Student: The target is OBP45 from Episyrphus balteatus: MLAALASAANNLQMREDCARELQIKNYQRNTIPEGHLGKCFMKCMYEKNGVYDKENGFNIEKIYNEIKKHHSPRIAEGELLGLVENCVKESNKADDPCERVYRSSVCFDKLD

The starting nanobody, numbered sequentially like the target, is: EVQLVESGGGLVQAGGSLRLSCVASGITISGNVIAWYRQPPGNERDWVATIYQALIIYADSVKGRFTVSRDNAKNTLYLQMNSLEPEDTATYYCWDFMNGIWGQGTLVTVSS

This is the structural model for those sequences.
Amino acid sequence: MLAALASAANNLQMREDCARELQIKNYQRNTIPEGHLGKCFMKCMYEKNGVYDKENGFNIEKIYNEIKKHHSPRIAEGELLGLVENCVKESNKADDPCERVYRSSVCFDKLD
Amino acid sequence: EVQLVESGGGLVQAGGSLRLSCVASGITISGNVIAWYRQPPGNERDWVATIYQALIIYADSVKGRFTVSRDNAKNTLYLQMNSLEPEDTATYYCWDFMNGIWGQGTLVTVSS
């Protein structure tokens, strides 16, 4: 699940790297910071996993491939790509990249 | 006004080939999620394939036999159908996910 990218066990080094880059003091493992800082932490995690970058935006192919592994049986297979693209399109309405990633993660969670 | 017009359907023998076209107006196919669906007589519509930019995904039932392609200059989507079977008999539709627009459909009949 893409919303869990920041909490995945195989990403422990990425989590520590993101906390360092964002200068999060007293970072507690297994947590996501509150507020805007937490949204930027999620953006950092997306960037390190190769699913987002500020020049090219979201990597829809990689996101689609991750979501289809665990997507809800209520969602028809033929509709999943359109729903992923719609999540990205709606999230891109935010100017702030941290907010974009946060909105996308909330949207993608509905597809799981 | 968004409009999709399918063509190229007809009667073909089992094992044969047929190419369908979907001409779009009011949207650019390359910028949208467009899909092929089919409706066998007396049955509900089944998903066939979806294209978004360079990403093409297929239903398992048509993988290896059907190929989607597009001609951006003509704003036209194609479905190349090879190794046709009687079970491929259906009215074929193209569908624009974002606008919810269906074409009129084109009938394909595969005789044994």
């Amino acid at each position: 699940m893409l919303a869990a990218l920041a909490s995945a066990a195989n990403n422990l080094q990425m989590r520590e790297d993101c906390a360092r880059e964002l200068q999060i003091k007293n970072y507690q493992r297994n947590t996501i910071p509150e507020g805007h800082l937490g949204k930027c932490f999620m953006k950092c995690m997306y960037e390190k996993n190769g699913v987002y970058d500020k020049e090219n935006g979201f990597n829809i192919e990689k996101i689609y491939n991750e979501i289809k592994k665990h997507h809800s049986p209520r969602i028809a297979e033929g509709e999943l790509l359109g729903l992923v693209e719609n999540c990205v399109k709606e999230s891109n309405k935010a100017d702030d990249p941290c907010e974009r990633v946060y909105r996308s993660s909330v949207c993608f969670d509905k597809l799981d | 006004e968004v409009q999709l017009v399918e063509s190229g359907g007809g009667l073909v023998q089992a094992g044969g080939s047929l190419r369908l076209s979907c001409v779009a107006s009011g949207i650019t196919i390359s910028g949208n999620v467009i899909a092929w669906y089919r409706q066998p007589p007396g049955n509900e519509r089944d998903w066939v394939a979806t294209i978004y930019q360079a990403l093409i995904i297929y239903a398992d039932s048509v993988k290896g036999r059907f190929t989607v392609s597009r001609d951006n200059a003509k704003n036209t989507l194609y479905l190349q159908m090879n190794s046709l079977e009687p079970e491929d008999t259906a009215t074929y539709y193209c569908w624009d996910f974002m606008n919810g627009i269906w074409g009129q459909g084109t009938l394909v009949t595969v005789s044994s």

Tutor: None of these binders has been made or tested, so all structures and outcomes are predictions.

Student: The first step changes the binder's tyrosine 52, a CDR2 residue resting on target Ile60, Leu81 and Glu85, to leucine. Is that bad news for binding?

Tutor: No, it's predicted to be good news, and this design becomes the incumbent, the best so far, on which the next change is made. Leu52 keeps Leu81 and Glu85 but leaves Ile60, so a smaller hydrophobic group may fit more comfortably.

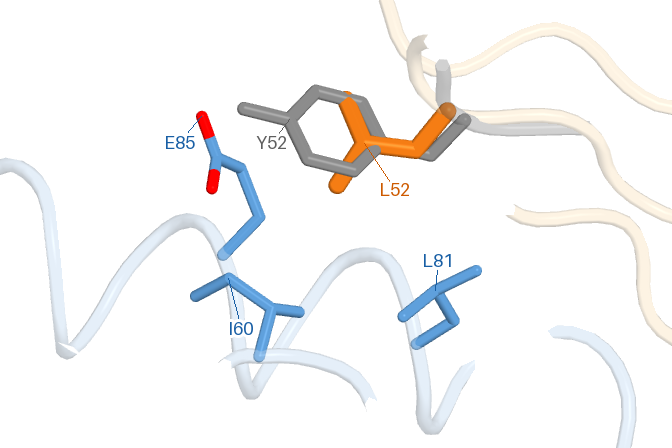
Tyrosine 52 to leucine, with the old side chain gray, the new one orange, and target Ile60, Leu81 and Glu85 blue. Dashes in these pictures mark polar contacts in a single prediction; the description keeps to bonds found in a majority of the models.

Student: Next come threonine 50 to serine, leucine 52 to lysine, leucine 55 to arginine and phenylalanine 97 to leucine. On the target, the first three share Leu81, Leu52 also meets Glu85, Leu55 reaches Glu61, and Phe97 covers Glu79, Gly82 and Leu83. Verdict?

Tutor: Severely detrimental in the prediction, so the incumbent stays. No reliable binding arrangement emerges. Two charges beside hydrophobic Leu81 could be costly, but no single change can be blamed.

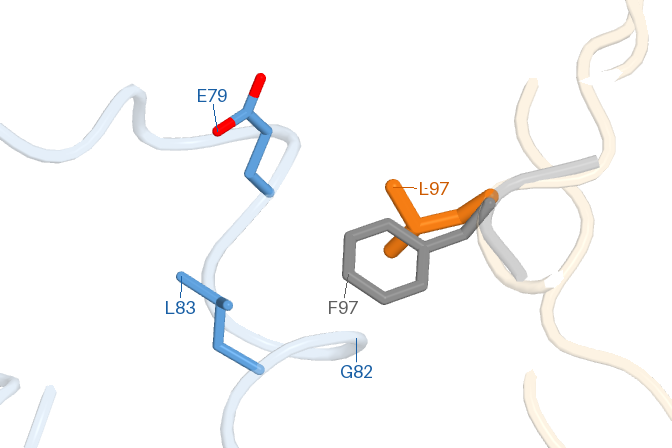
Phenylalanine 97 to leucine, overlaid on the earlier pose, with target Glu79, Gly82 and Leu83.

Student: In CDR1, Val33 lies against target Gly82 and Glu85. Assess whether valine 33 to asparagine damages binding.

Tutor: It does; predicted binding suffers greatly, and valine stays. The binder can't be placed with confidence. A polar amide pressed against glycine may shed water without finding hydrogen bond partners.

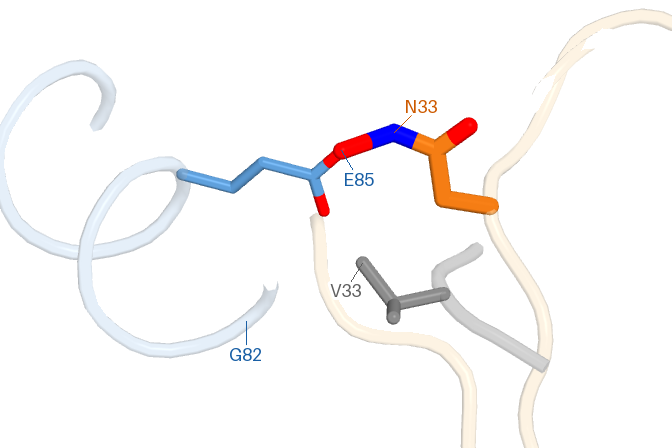
Valine 33 to asparagine, with target Gly82 and Glu85.

Student: In CDR2, Gln53 has no lasting target contact. Does glutamine 53 to arginine improve complementarity?

Tutor: Yes, modelled binding improves, and Arg53 joins the incumbent. Its long, positive side chain forms a salt bridge with target Glu85, the likely source of the gain.

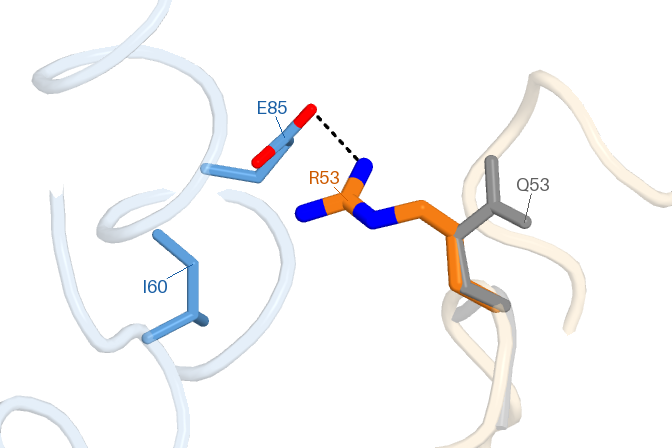
Glutamine 53 to arginine, with target Ile60 and Glu85.

Student: The binder's Leu55 touches target Glu61 and Leu81. Is leucine 55 to isoleucine likely to strengthen binding?

Tutor: No, it's predicted to be neutral, so leucine stays. Ile55 keeps Glu61 and trades Leu81 for target Ile60, apparently an even exchange of hydrophobic contacts.

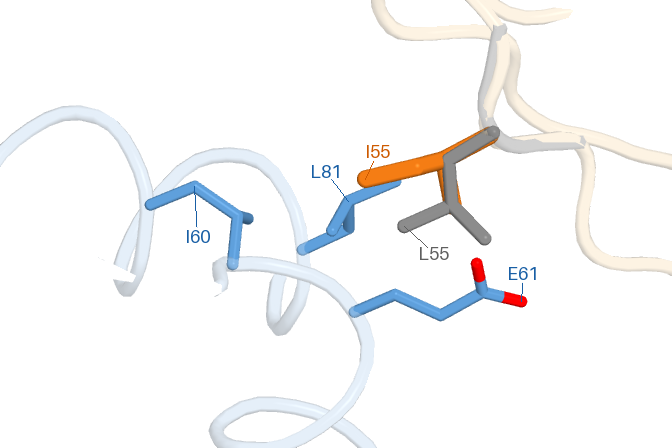
Leucine 55 to isoleucine, with target Ile60, Glu61 and Leu81.

Student: Now glycine 31 to aspartate, asparagine 32 to glycine, leucine 55 to phenylalanine and glycine 100 to arginine come together. Beforehand, only Leu55 has steady target contacts, with Glu61 and Leu81. Is this bad news?

Tutor: No, the predicted news is good, and all four enter the incumbent. Phe55 adds target Tyr64 to leucine's contacts, Arg100 in CDR3 forms a salt bridge with target Glu79, and Asp31 and Gly32 make no persistent contact. Aromatic packing or charge pairing could help, but this step doesn't separate the changes.

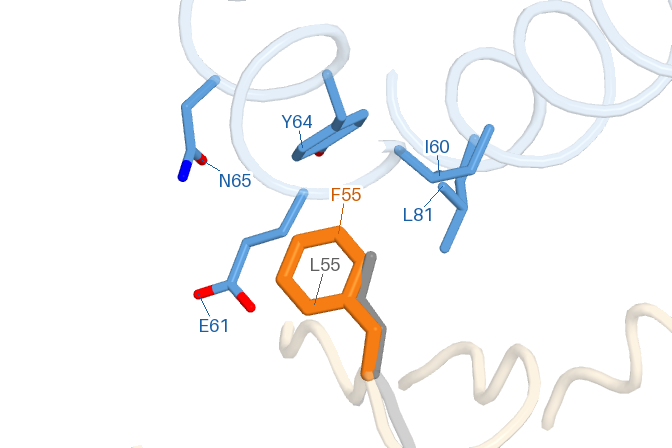
Leucine 55 to phenylalanine, with target Ile60, Glu61, Tyr64, Asn65 and Leu81.

Student: Verdict on arginine 100 to asparagine, replacing the partner of target Glu79?

Tutor: Neutral, as computed, and the incumbent keeps arginine. Asn100 has no regular contact, which suggests that the salt bridge adds little and the previous gain arises elsewhere, perhaps at Phe55.

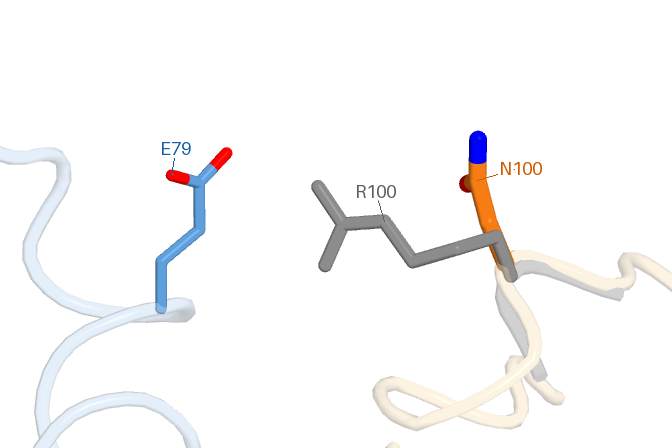
Arginine 100 to asparagine, with target Glu79.

Student: In CDR3, Trp95 only grazes target Glu79. Assess whether tryptophan 95 to tyrosine damages binding.

Tutor: It does; modelled binding suffers, so tryptophan stays. Tyr95 makes no steady contact, though losing so faint a touch hardly explains the decline. The larger ring may support the binder's own loop.

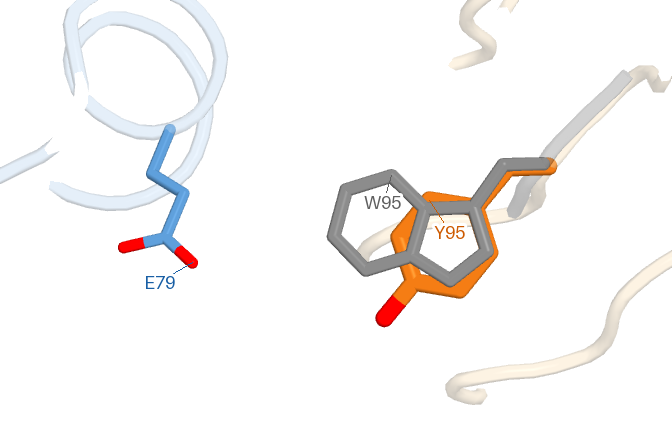
Tryptophan 95 to tyrosine, with target Glu79.

Student: In the same loop, Phe97 covers target Glu79, Gly82 and Leu83. Does phenylalanine 97 to glycine improve complementarity?

Tutor: No, predicted binding worsens, and the change is dropped. Gly97 holds none of those contacts. The ring probably fills the space over the target's small Gly82, and glycine may also loosen the loop.

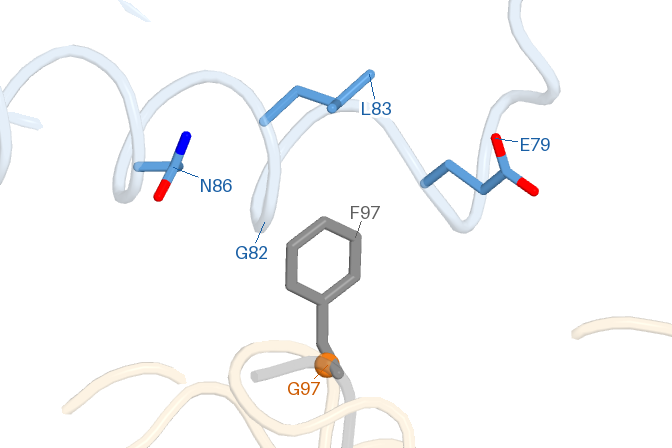
Phenylalanine 97 to glycine, with target Glu79, Gly82, Leu83 and Asn86.

Student: In CDR2, Ile57 leans on target Tyr64 and Leu81. Is isoleucine 57 to threonine likely to strengthen binding?

Tutor: No, the expected effect is neutral, so isoleucine remains. Thr57 loses Leu81 but still meets Tyr64 and now hydrogen bonds to it, which may compensate.

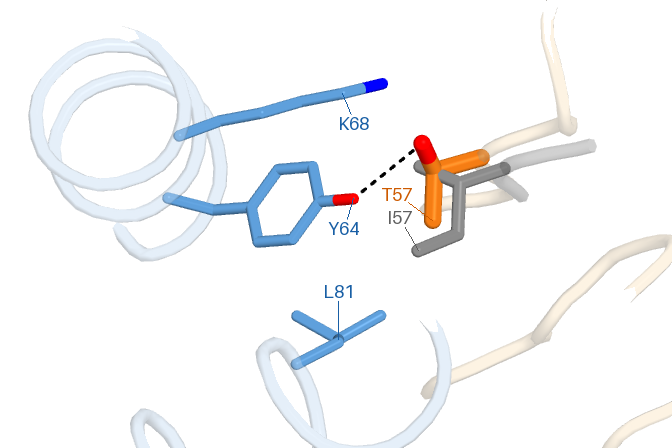
Isoleucine 57 to threonine, with target Tyr64, Lys68 and Leu81.

Student: Is leucine 52 to isoleucine bad news, where the binder meets target Leu81 and Glu85?

Tutor: Yes, it's bad news for predicted binding, and leucine stays. Ile52 touches the same residues, but the binder's Val33 loses target Gly82. Branching nearer the backbone may nudge the neighbouring packing out of place.

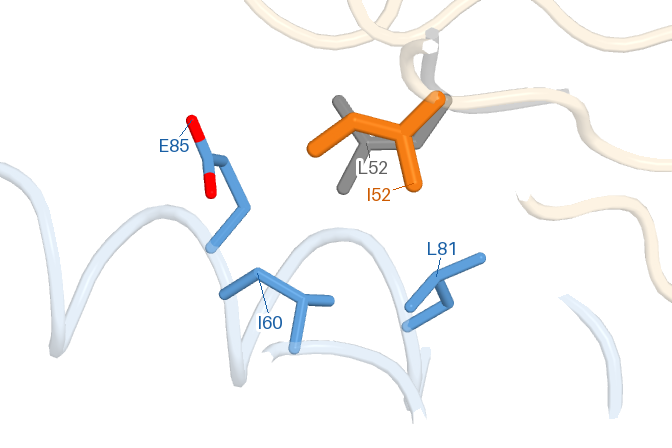
Leucine 52 to isoleucine, with target Ile60, Leu81 and Glu85.

Student: Verdict on isoleucine 57 to tyrosine, at the contact with target Tyr64 and Leu81?

Tutor: Strongly detrimental, by prediction, so the incumbent stands. Tyr57 keeps both contacts, but the binder's Phe55 loses them. The added ring seems to crowd its neighbour off the patch they share.

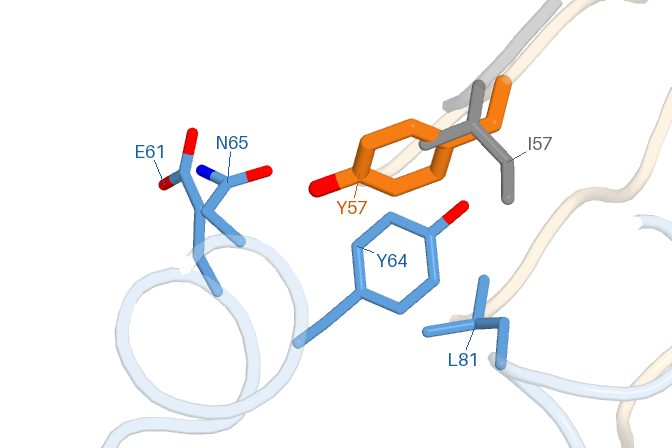
Isoleucine 57 to tyrosine, with target Glu61, Tyr64, Asn65 and Leu81.

Student: Take valine 33 to arginine, arginine 53 to leucine, isoleucine 57 to valine and phenylalanine 97 to methionine. On the target, Val33 touches Gly82 and Glu85, Arg53 pairs with Glu85, Ile57 meets Tyr64 and Leu81, and Phe97 covers Glu79, Gly82 and Leu83. Assess whether the set damages binding.

Tutor: It does; computed binding suffers badly, and none is kept. There is no dependable complex to inspect. Crowding at position 33 or removing the salt bridge might contribute, but neither is isolated.

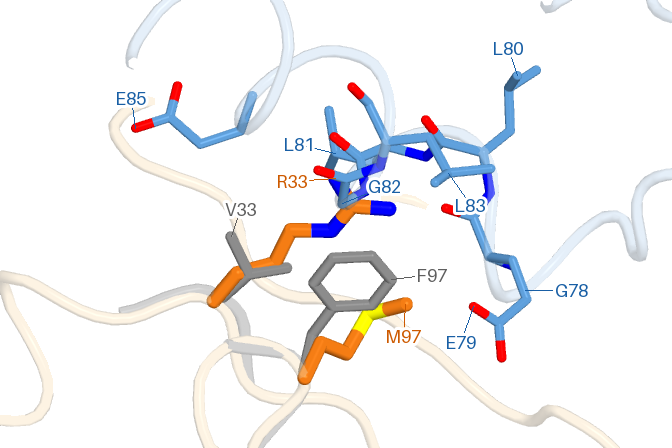
Valine 33 to arginine and phenylalanine 97 to methionine, overlaid on the earlier pose, with target Gly78 through Leu83 and Glu85.

Student: Does changing leucine 52 back to tyrosine, beside target Leu81 and Glu85, improve complementarity now?

Tutor: No, modelled binding worsens, so leucine remains. Tyr52 touches target Ile60 and Glu85 but misses Leu81. The binder's Arg53 loses its salt bridge, and its Met98 loses target Glu85 and Asn86, suggesting that the ring disturbs the wider fit.

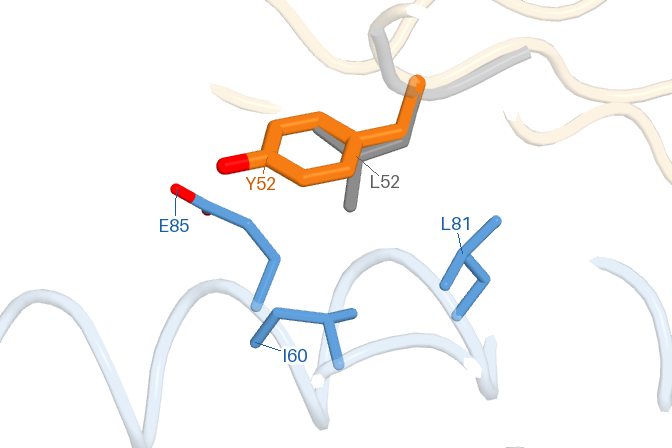
Leucine 52 to tyrosine, with target Ile60, Leu81 and Glu85.

Student: The binder's Phe55 sits against target Glu61, Tyr64 and Leu81. Is phenylalanine 55 to lysine likely to strengthen binding?

Tutor: No, it's predicted to weaken it sharply, and phenylalanine stays. The binder's placement becomes uncertain. Although Glu61 offers an opposite charge, Tyr64 and Leu81 probably need a hydrophobic partner.

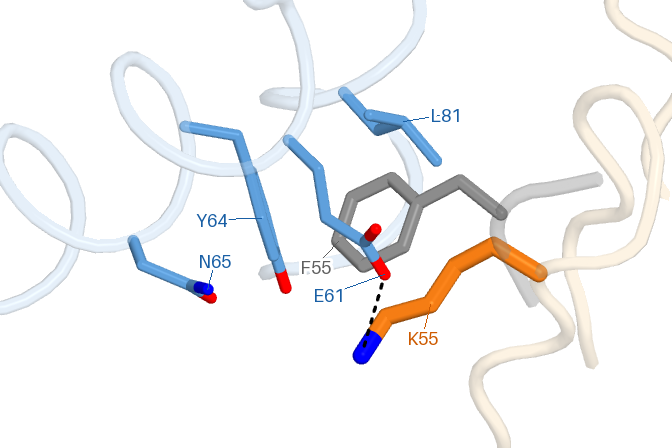
Phenylalanine 55 to lysine, with target Glu61, Tyr64, Asn65 and Leu81.

Student: Is phenylalanine 55 to serine, at that same patch, bad news?

Tutor: Yes, very bad news for predicted binding, so the incumbent holds. Again no trustworthy complex appears. Serine is small and uncharged, so the problem it shares with lysine is plausibly lost hydrophobic packing.

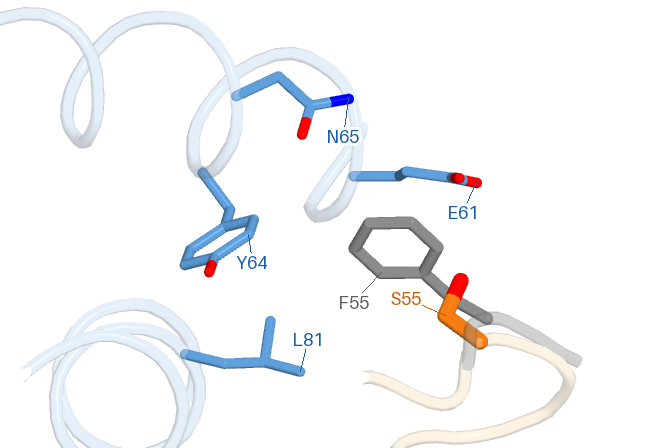
Phenylalanine 55 to serine, with target Glu61, Tyr64, Asn65 and Leu81.

Student: Which design is best overall?

Tutor: The incumbent, carrying Asp31, Gly32, Leu52, Arg53, Phe55 and Arg100. Its interface is confidently modelled, and it is predicted to bind far better than the start.

Its sequence is: EVQLVESGGGLVQAGGSLRLSCVASGITISDGVIAWYRQPPGNERDWVATILRAFIIYADSVKGRFTVSRDNAKNTLYLQMNSLEPEDTATYYCWDFMNRIWGQGTLVTVSS

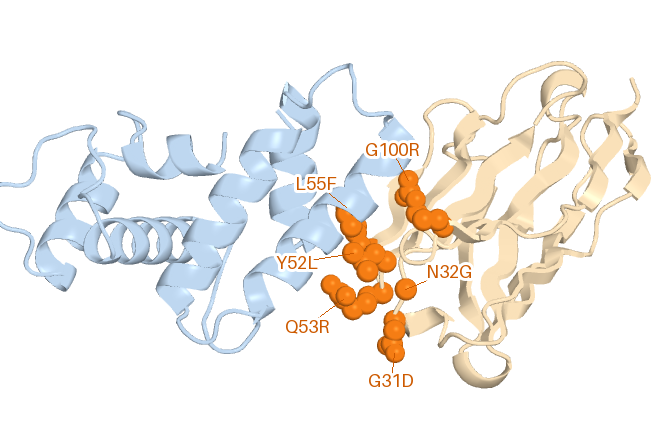
The final complex, with the target pale blue, the binder pale orange and side chains that differ from the start as orange spheres.

Student: What does this target want from a binder?

Tutor: The predictions favor closely fitted hydrophobic groups over the target's helical surface around Tyr64, Leu81 and Gly82. On the binder, that means compact valine at 33, leucine at 52, a sizeable nonpolar residue such as phenylalanine at 55, and phenylalanine at 97, with Trp95 retained. Position 57 accepts isoleucine or threonine. Binder Trp47, Thr50 and Met98 also make contact, but none is varied alone.

Among charges, they favor binder Arg53 opposite target Glu85, while the salt bridge to target Glu79 looks dispensable. They argue against asparagine at 33, lysine or serine at 55, glycine at 97, and shapes that appear to displace neighbours: tyrosine at 52 or 57, and isoleucine at 52.